# Antibody variants against the WSC domain of a polycystin-1-related protein

The target is the WSC domain of a polycystin-1-related protein from Acropora millepora.

Target sequence: VPWLVGCYRYDFDSSIEVSYHLDHAEPFSCVRLCASNESFRYAAVKNGRSCLCLARVEEKNRLNSSFCDVSCSEEMVNFTCGGKNVASVYSTA

Starting antibody Fv, numbered sequentially along each chain: VH: QITLKESGPTLVKPTQTLTLTCTVSGFSVTSYHVHWIRQPPGKALEWLGVILMNGIAEYNAAFMSRLTITKDNSKNQVVLTMNNMDPVDTATYYCARLPTGIYSFSYWGQGTLVTVSS VL: DIQMTQSPSSLSASVGDRVTITCKASQDVEYYFAWYQQKPGKAPKLLIYDATNRATGVPDRFSGSGYGTDFTFTISSLQPEDIATYFCQQLFGTPWTFGQGTKLEIK

Backbone model:
């Protein structure tokens, strides 16, 4: 079960992230993809369907978790898939 | 039409536990977060916490030792429980929601005044 | 916690006057900032979000400005129905915190 770490403003440091496009907003798939490389401790879902694999997050970019207000898909109720200018960050552990 | 409505006791004795229910209509608690905010008479609003659509609650640290927020998805209800009430906890309690993509409270319940007194 | 300090605490003005209320945050909150109106016995009503944007249905006489720590709310021409308490809120840091309000009276 994906473990939500928090809601973060996404950042410019692309050198430590890998990007995937998901057919459906789905935190399980994003976590699974990112967990295949042990360097990625975090899986960020933004724009409802983009998956970013991250080695680290910056706490200065953390906002109240309620900023991540976009539901994933109708079949993935109870999960968030980002928000306006923010990503839902899940643990890969 | 989006509505939120608080219900529960209006009078509580010191040390007792307060339970308030927020019943929502026009949206699902599985798709939106619901916040609790209170206002002591003549004083500033205080943000208490939020129950996220995923069922995880997050709390104002000043209250988290005695505050629990839960929800019942099938009833479309959010429940606030606050232990060990004190007269300083006398306030109007609101549940509230943000519009999507606007991070400010546009949807408020009517509020319920809870008086804590012997 | 981020403290929100409003000035003045109360204010009396005549219909047609320009009214200005200020709010200072103890830390940089960028634009994560809102203004509310509250009439006695009623829930707050959102007026301004993201520091400068009027909420839907809010008259043009209400405006907000500022960024960071210093924020200003203005009523360009006070109307009788504007009697209320006005207060600010920051939404940058958790917990979200509110100013104590400015009580506005018409005289």
């Amino acid at each position: 079960v994906p473990w939500l770490v928090g809601c973060y403003r996404y950042d410019f440091d692309s050198s430590i992230e890998v990007s995937y496009h998901l057919d459906h907003a789905e935190p399980f798939s994003c976590v699974r993809l990112c967990a295949s490389n042990e360097s990625f401790r975090y899986a960020a879902v933004k724009n409802g369907r983009s998956c970013l694999c991250l080695a680290r997050v910056e706490e200065k970019n953390r906002l109240n978790s309620s900023f991540c207000d976009v539901s994933c898909s109708e079949e993935m109720v109870n999960f968030t898939c980002g928000g306006k200018n923010v990503a839902s960050v899940y643990s890969t552990a | 039409q989006i509505t939120l409505k608080e219900s529960g006791p209006t009078l509580v004795k010191p040390t007792q536990t307060l339970t308030l229910t927020c019943t929502v209509s026009g949206f699902s608690v599985t798709s939106y977060h619901v916040h609790w905010i209170r206002q002591p008479p003549g004083k500033a609003l205080e943000w208490l916490g939020v129950i996220l659509m995923n069922g995880i609650a997050e709390y104002n640290a000043a209250f988290m030792s005695r505050l629990t927020i839960t929800k019942d998805n099938s009833k479309n209800q959010v429940v606030l429980t606050m232990n060990n009430m004190d007269p300083v906890d006398t306030a109007t309690y609101y549940c509230a929601r943000l519009p999507t993509g606007i991070y400010s409270f546009s949807y408020w319940g009517q509020g319920t005044l809870v008086t804590v007194s012997s | 916690d981020i403290q929100m300090t409003q000035s003045p605490s109360s204010l009396s003005a005549s219909v047609g006057d320009r009214v200005t209320i200020t709010c200072k945050a103890s830390q940089d909150v960028e634009y994560y900032f809102a203004w509310y109106q509250q009439k006695p016995g009623k829930a707050p009503k959102l007026l301004i979000y993201d520091a400068t944007n009027r909420a839907t249905g809010v008259p043009d006489r209400f405006s907000g400005s500022g960024y960071g720590t210093d924020f200003t709310f203005t009523i360009s021409s006070l109307q009788p129905e504007d009697i209320a308490t006005y207060f600010c809120q920051q939404l940058f840091g958790t917990p979200w915190t509110f100013g104590q309000g400015t009580k506005l009276e018409i005289k």

All structures and outcomes here come from computed predictions, not measurements.

## CDR-H1 and CDR-H2

If heavy-chain T30→W is made, would you call the result a stronger or weaker binder? Stronger, by prediction. Threonine offers a backbone hydrogen bond to target N78, whereas tryptophan lies against both V77 and N78, and heavy-chain N54 takes up a backbone bond to N78. The broad ring probably buries more of this target loop. This design becomes the parent, the basis for further mutations.

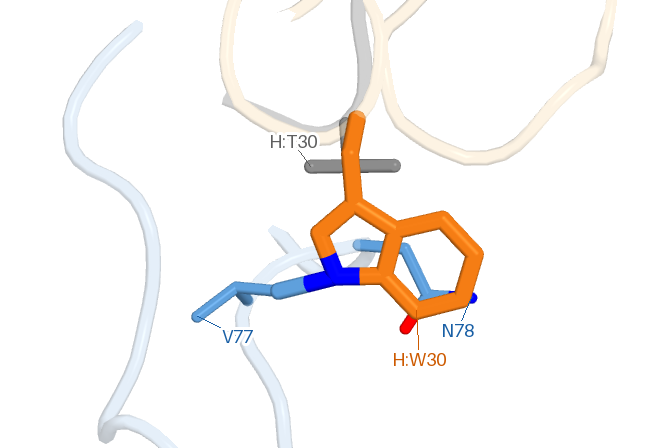
Heavy-chain T30→W beside target V77 and N78, with the old side chain gray, the new one orange and target residues blue. In every panel, a dashed line is a polar contact in that particular model; the text counts only contacts that most of the models share.

Does heavy-chain N54→G leave the target bound more firmly than the parent does? No, about as firmly in the model. Glycine gives up the backbone bond to target N78 and only grazes V77, N78 and F79, which suggests that this bond matters little. The parent stays.

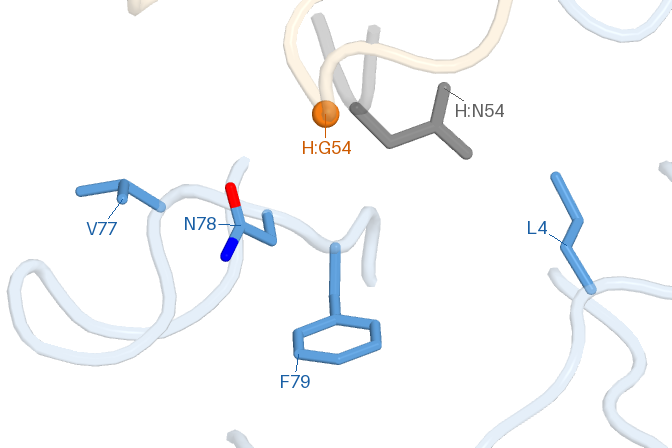
Heavy-chain N54→G near target L4, V77, N78 and F79.

## Light-chain and heavy-chain loops across the site

What happens to affinity when light-chain W96→F is introduced? Predicted affinity falls. Either ring at this CDR-L3 position rests against target N64 and F67, and heavy-chain L98 adds contacts with target S66 and F67. The smaller ring may fill the space beside the target's short helix less well. Tryptophan is kept.

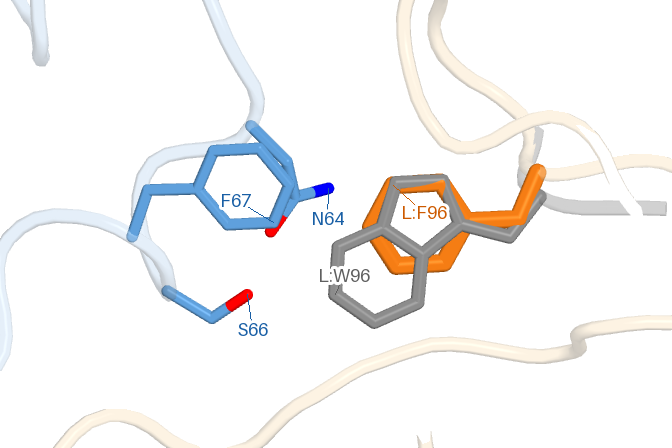
Light-chain W96→F beside target N64, S66 and F67.

Should heavy-chain W30→Y together with light-chain W96→F be avoided? Yes, modelled binding drops, and neither is kept. Tyrosine still covers target V77 and N78, and phenylalanine still meets N64 and F67. The light-chain mutation is unfavorable alone, so it could account for the loss.

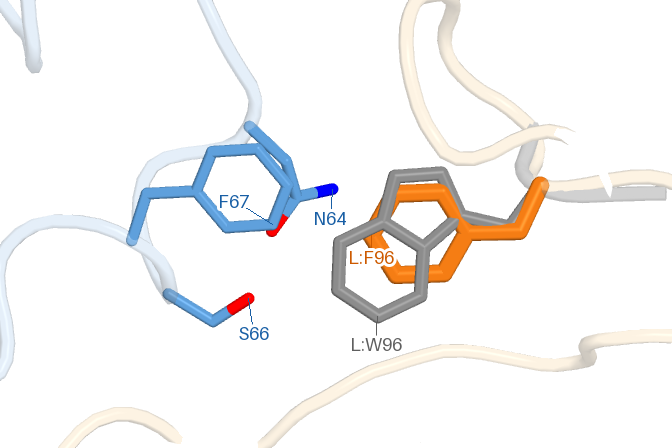
Light-chain W96→F, one of the paired mutations, with target N64, S66 and F67.

Does heavy-chain M53→H make the association less stable? Yes, far less stable by prediction. Methionine in CDR-H2 fits among target D69, S71, N78 and T80; with histidine, the antibody cannot be placed reliably. A rigid, polar ring may not suit a space that a flexible chain fills, so methionine stays.

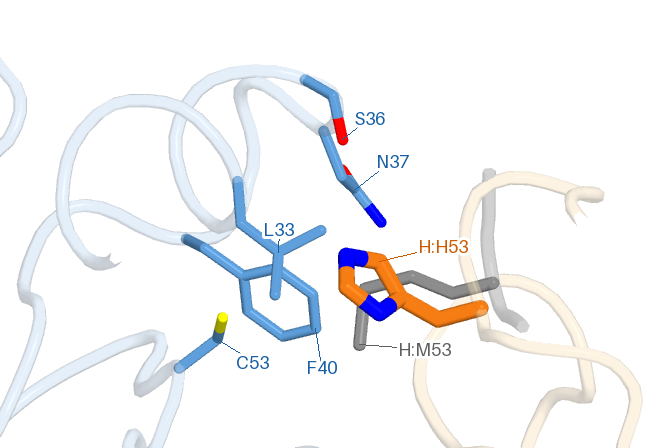
Heavy-chain M53→H, with the parent laid onto the new pose, near target L33, S36, N37, F40 and C53.

Is light-chain D50→Y likely to hurt the interaction? Yes, it is expected to. A salt bridge from CDR-L2 to target K84 becomes simple packing, and heavy-chain contacts with target F67, D69 and N78 are lost, although heavy-chain T100 gains some with the helix. The lysine probably prefers an opposite charge here. Aspartate stays.

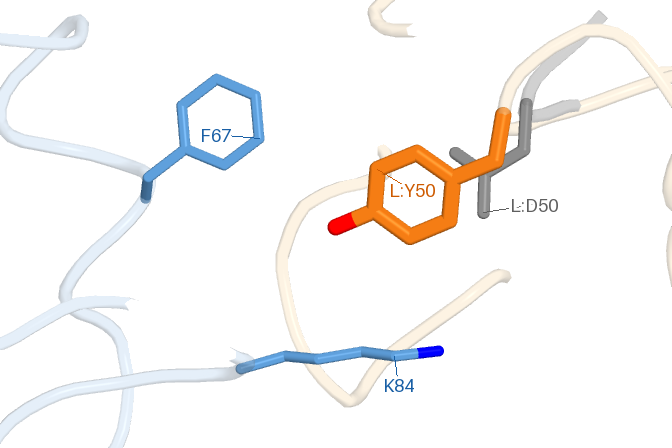
Light-chain D50→Y beside target F67 and K84.

Would heavy-chain W30→A give a stronger or weaker binder? Weaker, as computed. Alanine makes no lasting contact where tryptophan covers target V77 and N78, and heavy-chain M53 loses touch with target T80. A methyl group seems too short to cover this loop, and the parent is retained.

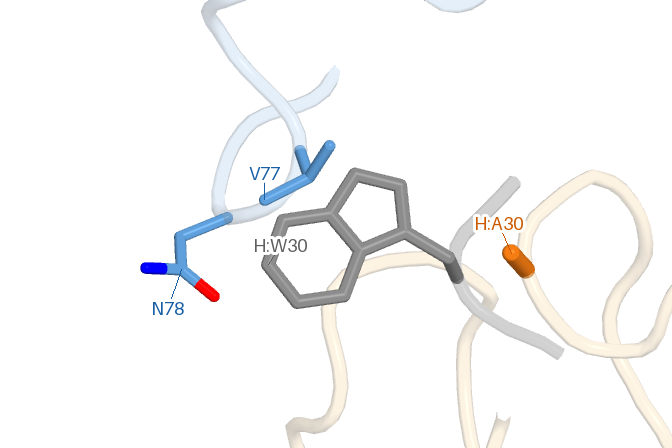
Heavy-chain W30→A beside target V77 and N78.

Is the target held more firmly with light-chain W96→V? No, less firmly in the prediction. Valine only brushes target N64 and no longer reaches F67. Light-chain L91 and F92 pick up contacts with those residues, but apparently cannot replace the large ring. Tryptophan again stays.

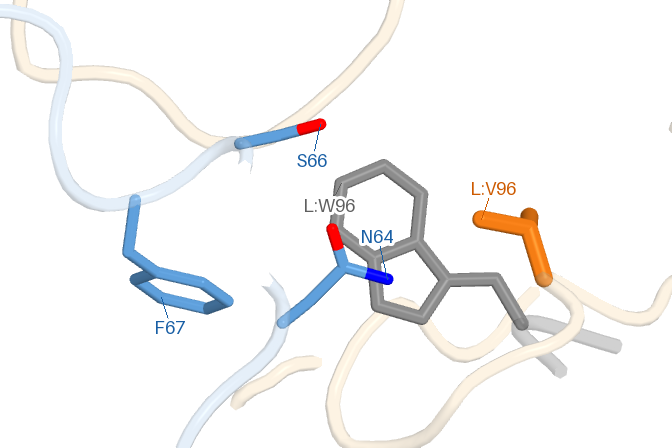
Light-chain W96→V with target N64, S66 and F67.

What does light-chain L91→M do to affinity? Computed affinity falls, so leucine is kept. Methionine presses against target F67, which leucine only skims, but heavy-chain Y103 loses its packing there, and backbone bonds to target D69 and N78 disappear. The longer side chain may crowd its neighbours.

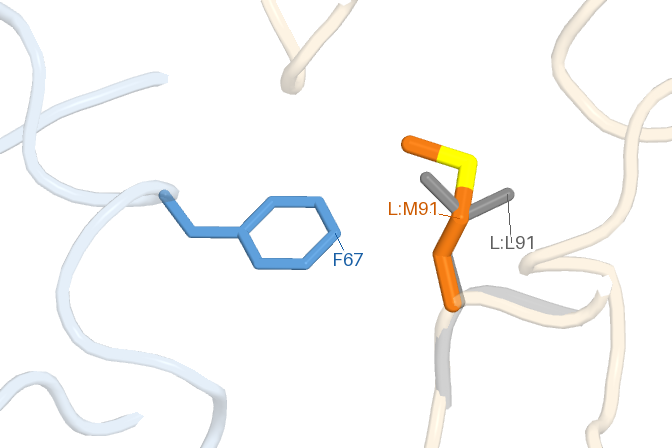
Light-chain L91→M beside target F67.

Should heavy-chain E58→S be avoided? Yes, predicted binding drops sharply. Glutamate in CDR-H2 hydrogen-bonds to target S65, and the serine design has no trustworthy bound arrangement. Serine may be too short to reach the helix, though that is hard to judge without dependable contacts. Glutamate stays.

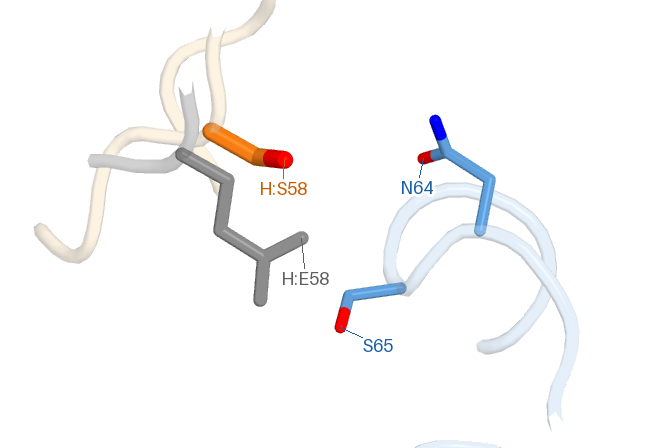
Heavy-chain E58→S near target N64 and S65.

## CDR-H3 and the loops around it

Do heavy-chain G101→A and light-chain T94→D together make the association less stable? No, the modelled association becomes far more stable. Alanine in CDR-H3 trades a backbone bond to target D69 for packing against K84. Aspartate in CDR-L3 keeps the hydrogen bond to target N64 and also packs against it.

Elsewhere, heavy-chain E58 gains a salt bridge to target R62, while heavy-chain Y103 loses contacts with target F67 and K84. Extra negative charge near R62 may help, as may alanine's methyl group, but the two effects cannot be separated. This design becomes the parent.

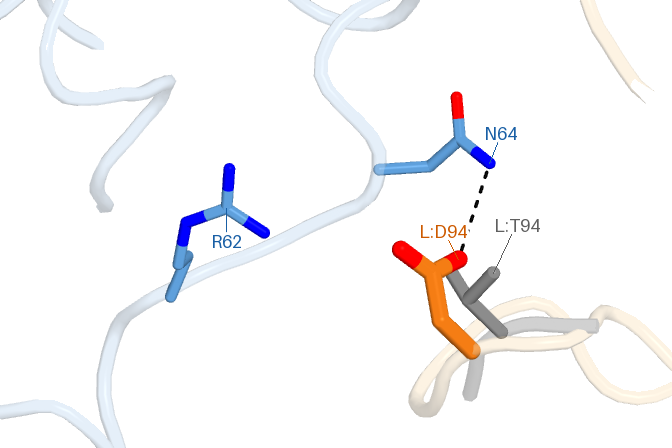
Light-chain T94→D, one of the paired mutations, with target R62 and N64.

Is heavy-chain W30→Y alone likely to hurt the interaction? No, it is predicted to stay about the same. Tyrosine preserves the packing on target V77 and N78 and adds a hydrogen bond to N78, while the salt bridge to target R62 lapses. Either aromatic ring seems adequate, and the parent keeps tryptophan.

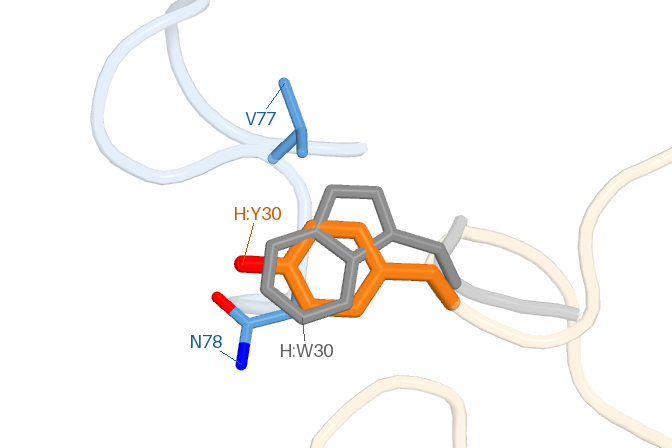
Heavy-chain W30→Y beside target V77 and N78.

If heavy-chain T100→R is made, is the binder stronger or weaker? Slightly stronger, by prediction. Threonine's contact with target F67 gives way to a hydrogen bond from arginine to the backbone of D69. Heavy-chain A101 also bonds to target D69 and heavy-chain Y103 returns to target F67, though the salt bridge to R62 is lost. This exchange may explain why the gain is small. The design becomes the parent.

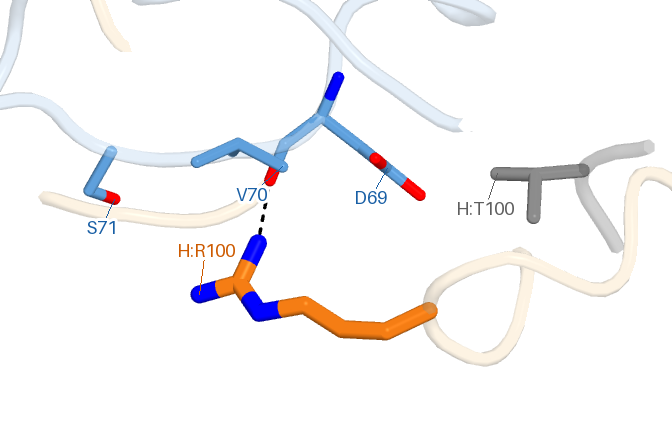
Heavy-chain T100→R, with the parent laid onto the new pose, near target D69, V70 and S71.

Does heavy-chain S31→R leave the target bound more firmly? No, about as firmly in the model. Serine in CDR-H1 scarcely reaches target S71 and V77, whereas arginine leans on V77 and forms a salt bridge with E74. The cost of ordering and desolvating arginine may cancel the benefit. Serine stays.

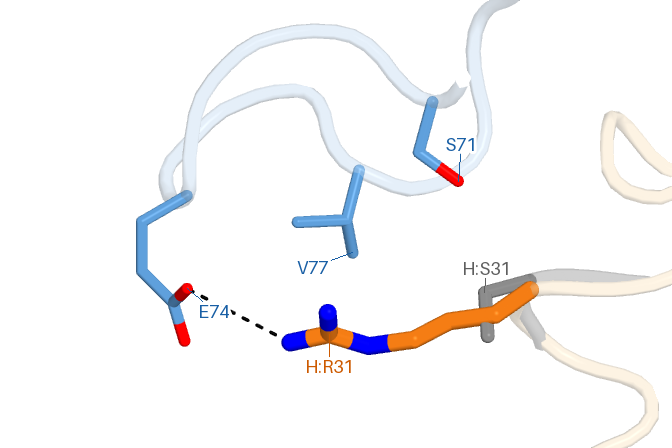
Heavy-chain S31→R with target S71, E74 and V77.

What happens to affinity with heavy-chain P99→N? Predicted affinity holds steady. Proline lightly touches target D69, and asparagine has no persistent partner. Heavy-chain R100 and Y103 gain polar contacts with target D69 as heavy-chain A101 lets go of D69 and K84, so the changes in CDR-H3 may balance. Proline is kept.

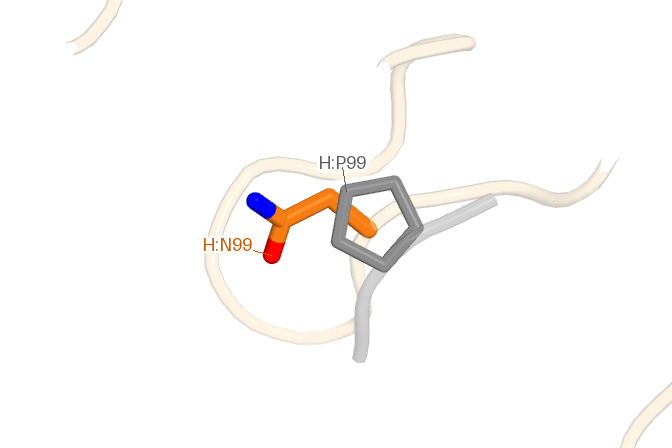
Heavy-chain P99→N, with no target residue close enough to be drawn.

## Heavy-chain contacts around target N78 and T80

Should heavy-chain N54→Q be avoided? Not necessarily; it is neutral as computed. Glutamine keeps the backbone bond to target N78, lies against F79 and T80, and hydrogen-bonds to T80. The added contacts bring no clear gain, which, alongside the glycine result, suggests a tolerant position. The parent is unchanged.

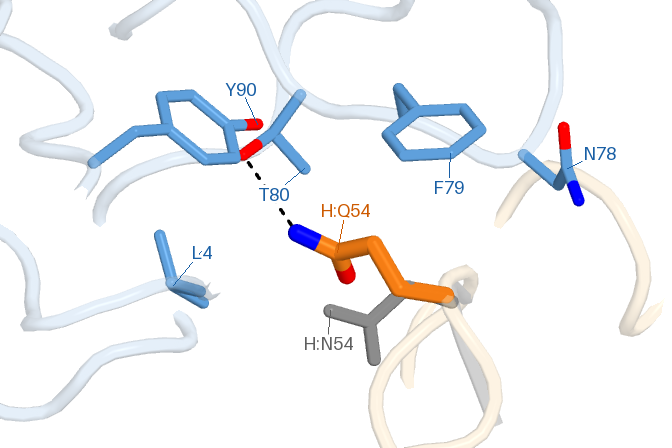
Heavy-chain N54→Q near target L4, N78, F79, T80 and Y90.

Does heavy-chain H33→F make the association less stable? Yes, less stable in the prediction. Histidine in CDR-H1 touches target S66 and hydrogen-bonds to the backbone of C68. Phenylalanine spreads over S65, S66, C68 and T80 but cannot make that bond, and heavy-chain W30, L52 and M53 each lose some packing. Both polarity and size may matter, and histidine stays.

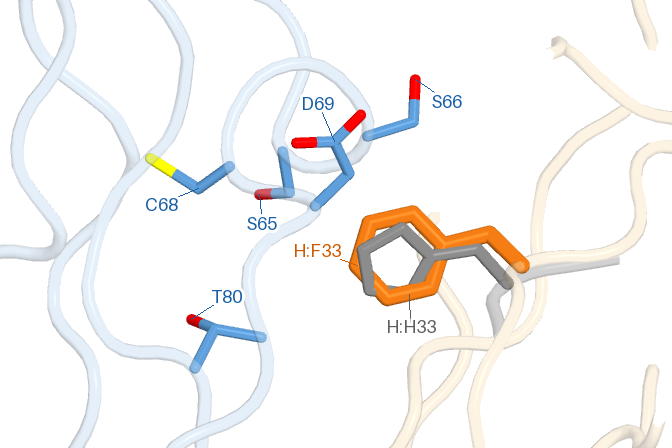
Heavy-chain H33→F with target S65, S66, C68, D69 and T80.

Is heavy-chain W30→A likely to hurt the interaction in the current parent? Yes, it is expected to. Alanine only skims target V77 and N78, and heavy-chain M53 loses its contact with N78. The mutations adopted elsewhere apparently do not remove the need for a ring here, so tryptophan stays.

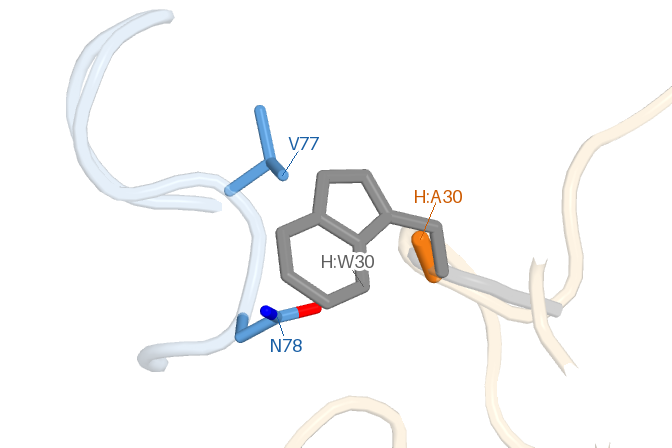
Heavy-chain W30→A near target V77 and N78.

## The whole interface

The best design in the series carries heavy-chain T30→W, T100→R and G101→A with light-chain T94→D. It is predicted to bind far better than the start, with a confidently modelled interface.

Its sequence: VH: QITLKESGPTLVKPTQTLTLTCTVSGFSVWSYHVHWIRQPPGKALEWLGVILMNGIAEYNAAFMSRLTITKDNSKNQVVLTMNNMDPVDTATYYCARLPRAIYSFSYWGQGTLVTVSS VL: DIQMTQSPSSLSASVGDRVTITCKASQDVEYYFAWYQQKPGKAPKLLIYDATNRATGVPDRFSGSGYGTDFTFTISSLQPEDIATYFCQQLFGDPWTFGQGTKLEIK

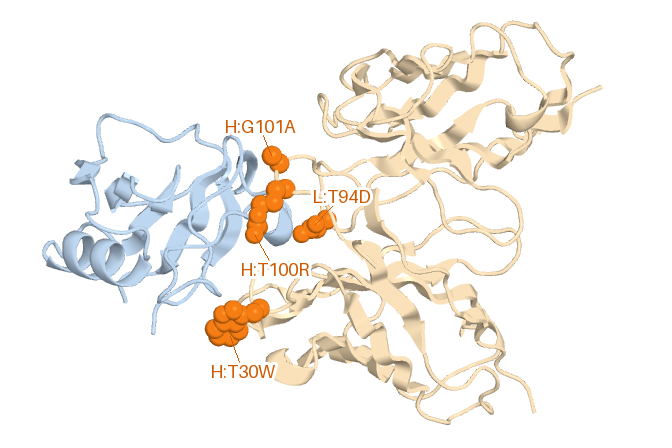
The whole final complex, with the target pale blue, the antibody pale orange and side chains that differ from the start as orange spheres.

What does this target want from a binder? Over target V77 and N78, the predictions favor a large aromatic residue, tryptophan or tyrosine, at heavy-chain 30. Nearby they favor flexible methionine at heavy-chain 53. Along target N64 to C68, they favor hydrogen-bonding histidine and glutamate at heavy-chain 33 and 58, and the full tryptophan ring at light-chain 96. Heavy-chain A101 and light-chain D94 are favored as a pair, and heavy-chain R100, beside target D69, adds a little.

The predictions argue against shrinking light-chain W96, placing alanine at heavy-chain 30, or using heavy-chain F33, light-chain Y50 or light-chain M91. Heavy-chain H53 and S58 carry large predicted losses. Heavy-chain 31, 54 and 99 tolerate the mutations tried, but extra contacts from those mutations do not raise predicted affinity.